# Fitting an antibody to a MafI immunity protein

A tryptophan, with its broad indole ring, stands out in the largely helical site considered here. It belongs to a MafI family immunity protein from Alteromonadales, and facing it is an antibody Fv. All structures and binding effects below come from computation, not experiment.

Target: MSTTEKWKLISEELLAAYKLLPSDIKESDFGYSKEDFLHYLSVNELRLAMEELDGVMENNISPGVLFWEHMINAANLMNRPEHATKYERFKIAT

Starting Fv: VH: QVQLVQSGAEVKKPGSSVKVSCKASGGSIIKYYISWVRQAPGQGLEYLGYILPIYDATRYNQKFKGRVTITADKSTSTAYMELSSLRSEDTAVYYCARLRDSYLSDDNRAYWGQGTMVTVSS VL: DVVMTQSPLSLPVTLGQPASISCRSSQSLVNDLGENLLYWFQQRPGQSPRRLIYKASNRDSGVPDRFSGSGSGTDFTLKISRVEAEDVGVYYCMQSKTSILTFGQGTKLEIK

Antibody residues are marked heavy or light and numbered sequentially along each chain. Each candidate is built on, and compared with, the template: the best design so far.

## 1. Heavy Arg59His

What does heavy Arg59His do in CDR-H2? Computed binding goes down. The arginine hydrogen-bonds to target Ser33, rests against Glu35 and forms a salt bridge with Asp36. The candidate cannot be placed reliably, but histidine, shorter and mostly uncharged, probably serves this acidic patch poorly.

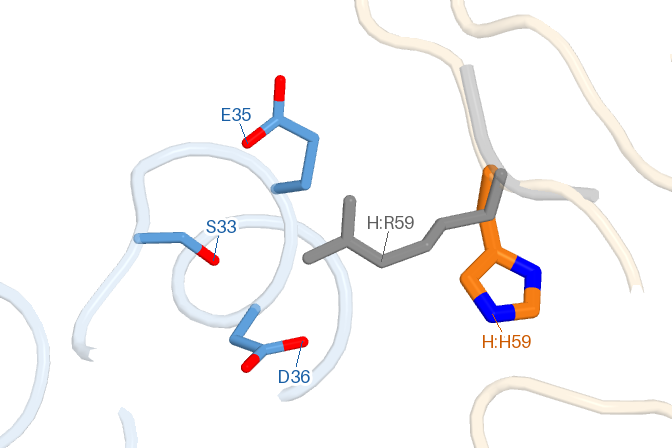
Heavy Arg59His, with the old side chain gray, the new one orange, and target Ser33, Glu35 and Asp36 blue. Here and below, any dashes link polar atoms that lie close in one sampled model; the text counts only contacts that most of the models share.

## 2. Heavy Arg59Lys/Tyr103His, light Lys97Thr

How does heavy Arg59Lys/Tyr103His fare with light Lys97Thr? The modelled interaction gets weaker, and its geometry is uncertain. Lysine keeps the charge of heavy Arg59 but lacks its forked hydrogen-bonding group. Heavy Tyr103 lies against target Ser11 and Leu15, while light Lys97 bonds to target His39 through its backbone. Any of the substitutions could be responsible.

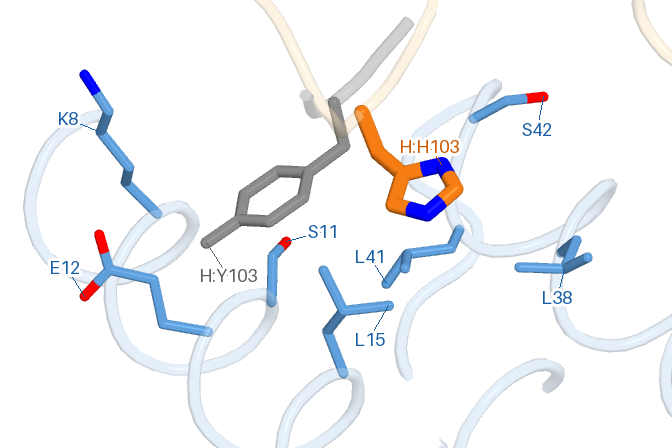
Heavy Tyr103His, overlaid on the template's pose near target Ser11, Leu15 and Leu41.

## 3. Light Leu33Val

What follows from light Leu33Val in CDR-L1? Computed binding goes up, and this candidate becomes the template. Valine touches target Trp7 and Asn44 just as leucine does, while neighboring light Asp32 loses contact with the tryptophan. The smaller side chain may fit more easily, though the contacts do not explain the gain.

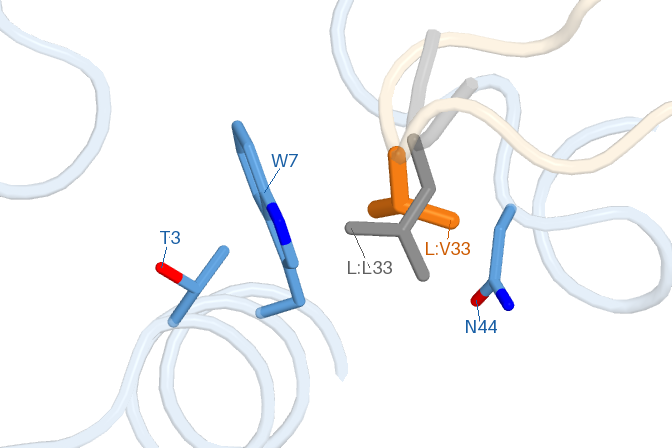
Light Leu33Val beside target Thr3, Trp7 and Asn44.

## 4. Heavy Leu104Ser, light Asp32Glu/Ile100Leu

What if heavy Leu104Ser joins light Asp32Glu/Ile100Leu? The set is predicted to be strongly deleterious. In the template, heavy Leu104 grazes target Leu15, light Asp32 meets target Glu45 and bonds to the Arg47 backbone, and light Ile100 has no lasting contact. Serine may remove useful hydrophobic surface, but without a dependable structure the cause stays open.

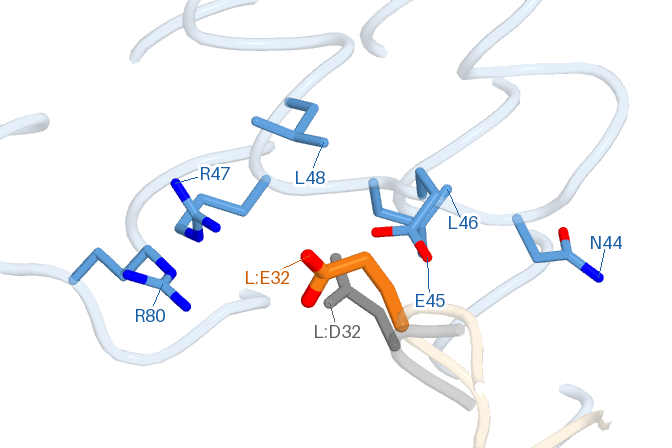
Light Asp32Glu, overlaid on the template's pose beside target Glu45, Leu46 and Arg47.

## 5. Heavy Tyr50Arg/Tyr55Leu, light Asp32Lys

Where does heavy Tyr50Arg/Tyr55Leu with light Asp32Lys lead? Computed binding goes down sharply, leaving no trustworthy arrangement. Heavy Tyr50 only brushes target Glu35, but heavy Tyr55 nestles against target Tyr18 and Leu38. Losing that ring could hurt, as could reversing the charge of light Asp32 beside target Arg47.

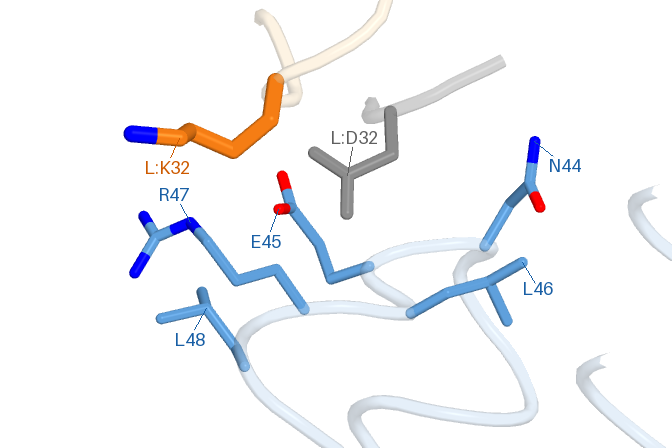
Light Asp32Lys beside the target stretch from Asn44 to Leu48.

## 6. Heavy Thr58Ser, light Ser99Lys

What comes of pairing heavy Thr58Ser with light Ser99Lys? The modelled interaction gets much weaker. Both original residues are peripheral: heavy Thr58 skims target Glu35, and light Ser99 skims target Asp36 and His39. A long lysine may crowd the interface, although the candidate's placement is too uncertain to tell.

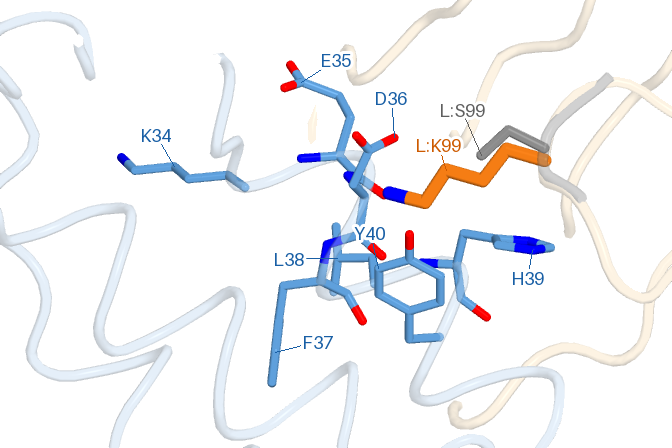
Light Ser99Lys, overlaid on the template's pose near target Asp36 and His39.

## 7. Heavy Tyr55Ile

How does heavy Tyr55Ile behave? It is predicted to be highly deleterious. No reliable complex emerges, but this time one substitution is accountable. Target Tyr18 and Leu38 seem to need more than hydrophobicity, perhaps the reach and flat face of the tyrosine ring.

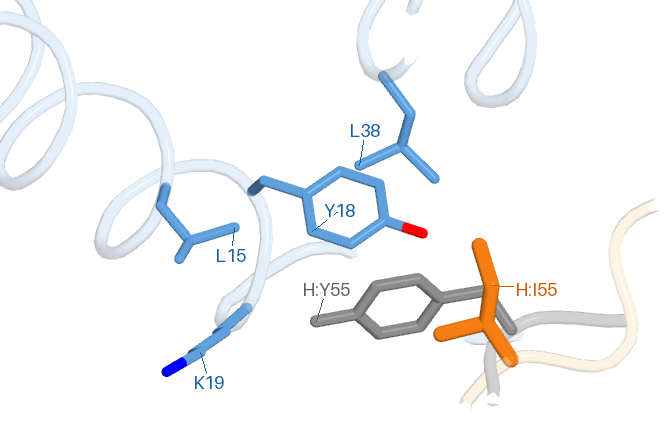
Heavy Tyr55Ile among target Leu15, Tyr18, Lys19 and Leu38.

## 8. Heavy Thr58His, light Asn31Tyr/Val33Tyr

What happens when heavy Thr58His and light Asn31Tyr/Val33Tyr bring in rings? Computed binding goes down steeply. In the template, light Asn31 bonds to the backbone of target Val43 and touches Asn44 and Glu45, while light Val33 meets target Trp7 and Asn44. Added bulk may disturb this close fit, but the new contacts cannot be established.

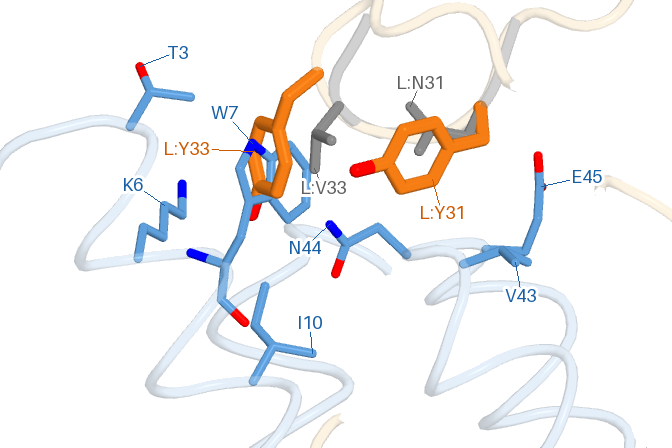
Light Asn31Tyr/Val33Tyr, overlaid on the template's pose near target Trp7, Val43, Asn44 and Glu45.

## 9. Light Asn31Tyr

And light Asn31Tyr alone? The modelled interaction again gets far weaker, with no settled geometry. This substitution suffices for a large loss, though that does not clear its earlier companions. Tyrosine probably cannot tuck in where the small amide bonds to the target Val43 backbone.

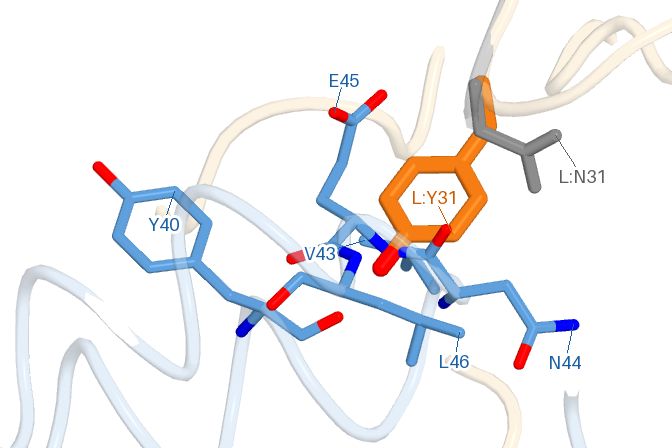
Light Asn31Tyr, overlaid on the template's pose beside target Val43, Asn44 and Glu45.

## 10. Heavy Tyr103Pro, light Asp32Glu

What does heavy Tyr103Pro do together with light Asp32Glu? Computed binding goes up greatly, and both enter the template.

Light Glu32, a methylene longer than aspartate, keeps the hydrogen bond to the target Arg47 backbone, adds one to the Leu46 backbone and lies against both residues. Its own backbone bonds to target Glu45, despite the nearby like charges. In CDR-H3, heavy Pro103 keeps target Leu41 but gives up Ser11 and Leu15, and heavy Leu104 settles onto that Leu15. Elsewhere, heavy Tyr33 stops resting on target Ser42, and light Asn31 on target Asn44.

Glutamate's reach and proline's rigidity may both help. Neither is isolated, and the same glutamate belongs to the unfavorable fourth candidate, so the credit goes to the pair.

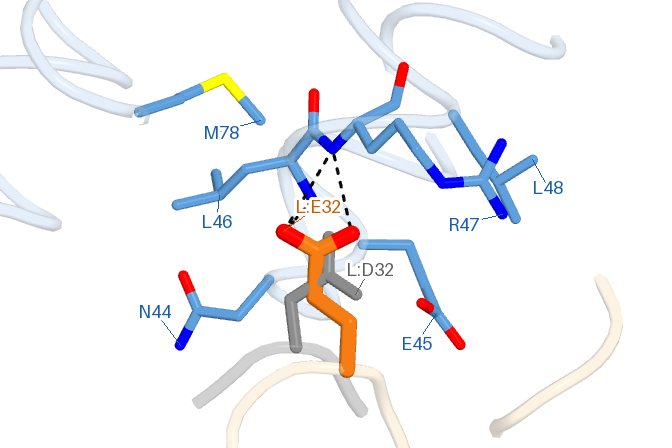
Light Asp32Glu beside target Glu45, Leu46, Arg47 and Met78.

## 11. Heavy Tyr32His/Arg100Gly

What is the effect of heavy Tyr32His/Arg100Gly? It is predicted to be neutral, and the template stays. Neither residue at heavy position 32 steadily touches the target. Glycine loses the arginine's hydrogen bond to target His39, but the backbone of light Ser96 gains one to that histidine, which may compensate.

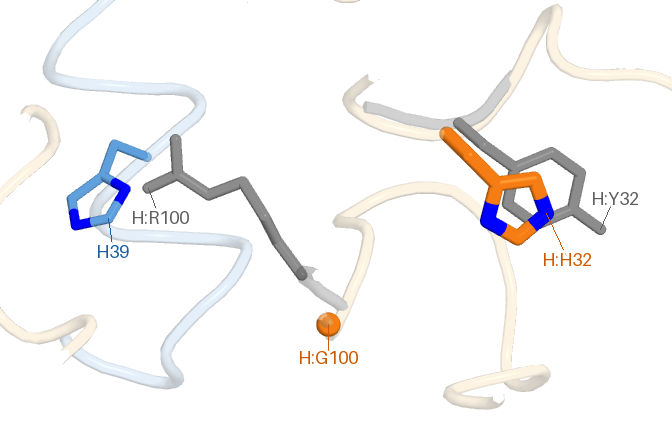
Heavy Tyr32His/Arg100Gly with target His39.

## 12. Heavy Tyr50Arg, light Val33Glu

How about the new charges of heavy Tyr50Arg and light Val33Glu? The modelled interaction gets much weaker, and the complex is poorly defined. A carboxylate may be unwelcome where valine covers target Trp7. Alternatively, heavy Tyr50 may matter more than its glancing contact with target Glu35 suggests, since both candidates with arginine there fare badly.

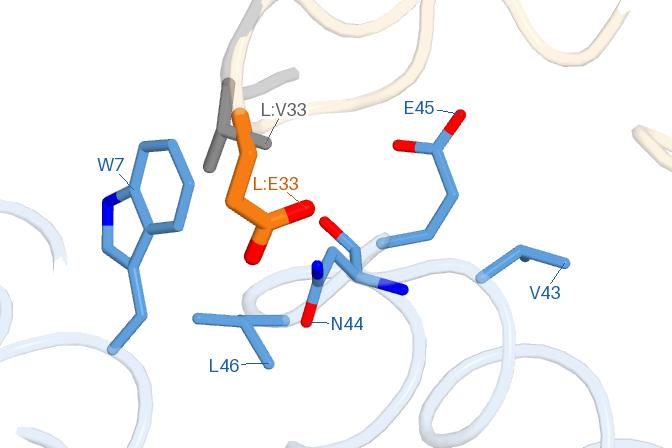
Light Val33Glu, overlaid on the template's pose near target Trp7, Asn44 and Glu45.

## 13. Light Glu35Tyr/Ser99Leu

What results from light Glu35Tyr/Ser99Leu? The pair is predicted to be strongly deleterious. In the template, light Glu35 hydrogen-bonds to target Asn44, and light Ser99 sits against target His39. A lost bond and crowding are both plausible, with no reliable structure to decide between them.

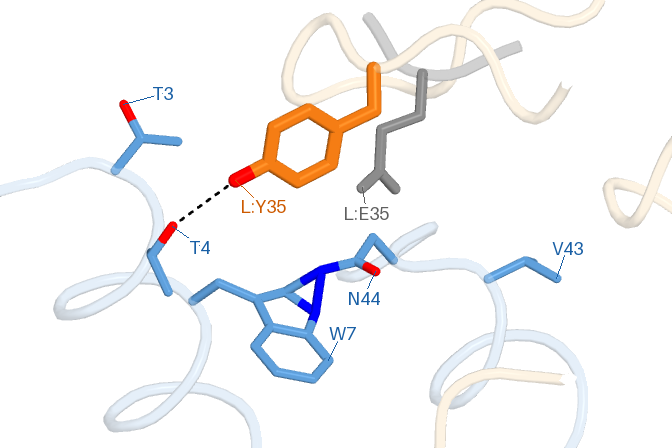
Light Glu35Tyr near target Trp7, Val43 and Asn44.

## 14. Heavy Ile29Phe/Lys31Leu/Thr58Ile

Where does heavy Ile29Phe/Lys31Leu/Thr58Ile take the design? The modelled interaction gets stronger, making this the template. Heavy positions 29 and 31 make no steady target contact before or after, and heavy position 58 still only grazes target Glu35. Light Ser99 even loses its packing against target His39. The contacts leave this gain unexplained, though an effect on loop shape is possible.

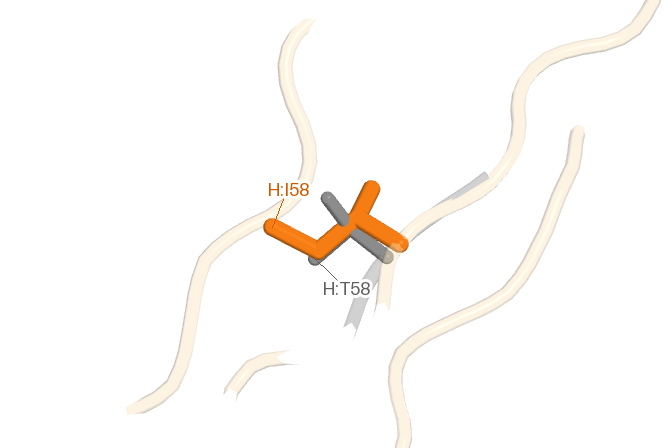
Heavy Thr58Ile, with no target residue close enough to draw.

## 15. Heavy Tyr55Val

What does heavy Tyr55Val do to this template? Computed binding goes down. The backbone hydrogen bond to target Lys34 survives, but the packing against Tyr18 and Leu38 disappears. As with isoleucine, a branched aliphatic side chain appears unable to replace the ring.

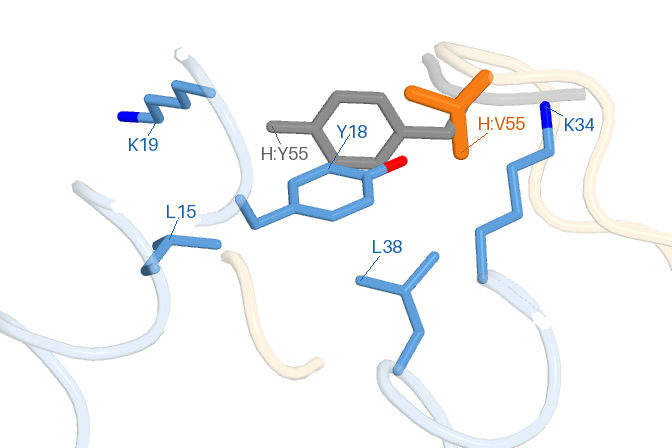
Heavy Tyr55Val near target Tyr18, Lys34 and Leu38.

## 16. Light Val33His

How does light Val33His compare? Computed binding holds about level, so valine stays. Histidine keeps contact with target Trp7 and Asn44, reaches Leu46, and hydrogen-bonds to Trp7 and the Asn44 backbone. Meanwhile, light Glu32 loses its packing against target Leu46. That loss, or the cost of burying a polar ring, may offset the additions.

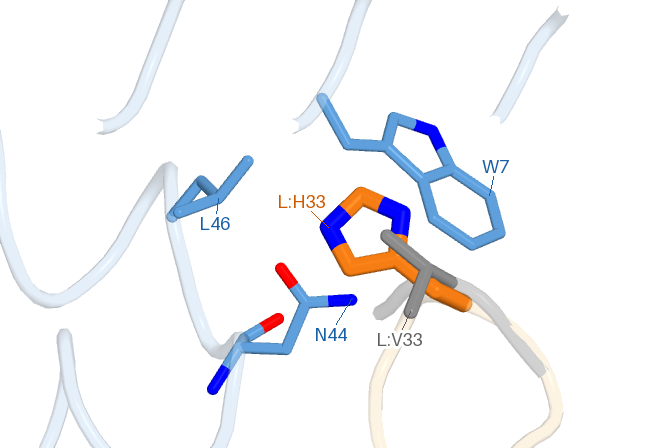
Light Val33His beside target Trp7, Asn44 and Leu46.

## The resulting design

The best design is candidate 14, carrying heavy Ile29Phe/Lys31Leu/Thr58Ile/Tyr103Pro and light Asp32Glu/Leu33Val. Its computed binding is far above that of the starting Fv, and its interface is predicted with confidence.

Final Fv: VH: QVQLVQSGAEVKKPGSSVKVSCKASGGSFILYYISWVRQAPGQGLEYLGYILPIYDAIRYNQKFKGRVTITADKSTSTAYMELSSLRSEDTAVYYCARLRDSPLSDDNRAYWGQGTMVTVSS VL: DVVMTQSPLSLPVTLGQPASISCRSSQSLVNEVGENLLYWFQQRPGQSPRRLIYKASNRDSGVPDRFSGSGSGTDFTLKISRVEAEDVGVYYCMQSKTSILTFGQGTKLEIK

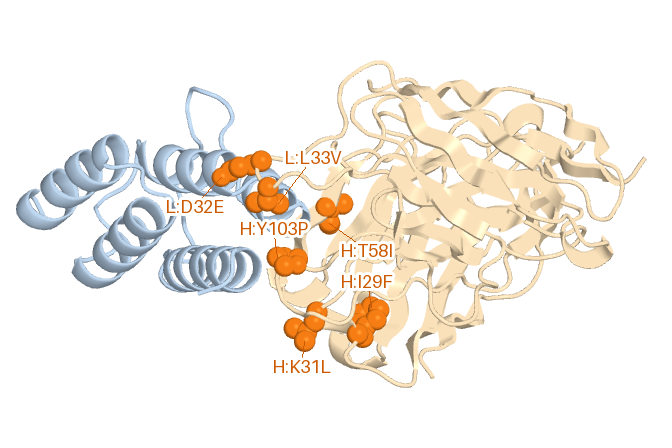
The final complex, with the target pale blue, the antibody pale orange and the side chains that differ from the start as orange spheres.

So what does this target want? Along its Val43 to Arg47 stretch, the predictions favor polar side chains that can bond to backbone: a compact asparagine at light 31 and, in company with heavy Pro103, a glutamate at light 32. Light Glu35 bonds to target Asn44, and light Leu37 covers target Val43. Against target Trp7, light 33 does about equally well as valine or histidine.

On the helices, the predictions favor tyrosine at heavy 55 for target Tyr18 and Leu38, and arginine at heavy 59 for target Glu35 and Asp36. Heavy Pro103 and Leu104 offer nonpolar surface to target Leu41 and Leu15, and heavy Asp106 forms a salt bridge with target Lys8. Heavy Arg100 appears dispensable.

The clearest things to avoid are aliphatic replacements at heavy 55, histidine at heavy 59 and tyrosine at light 31. The predictions also lean against arginine at heavy 50 and larger residues at light 99, although these appear only alongside other substitutions.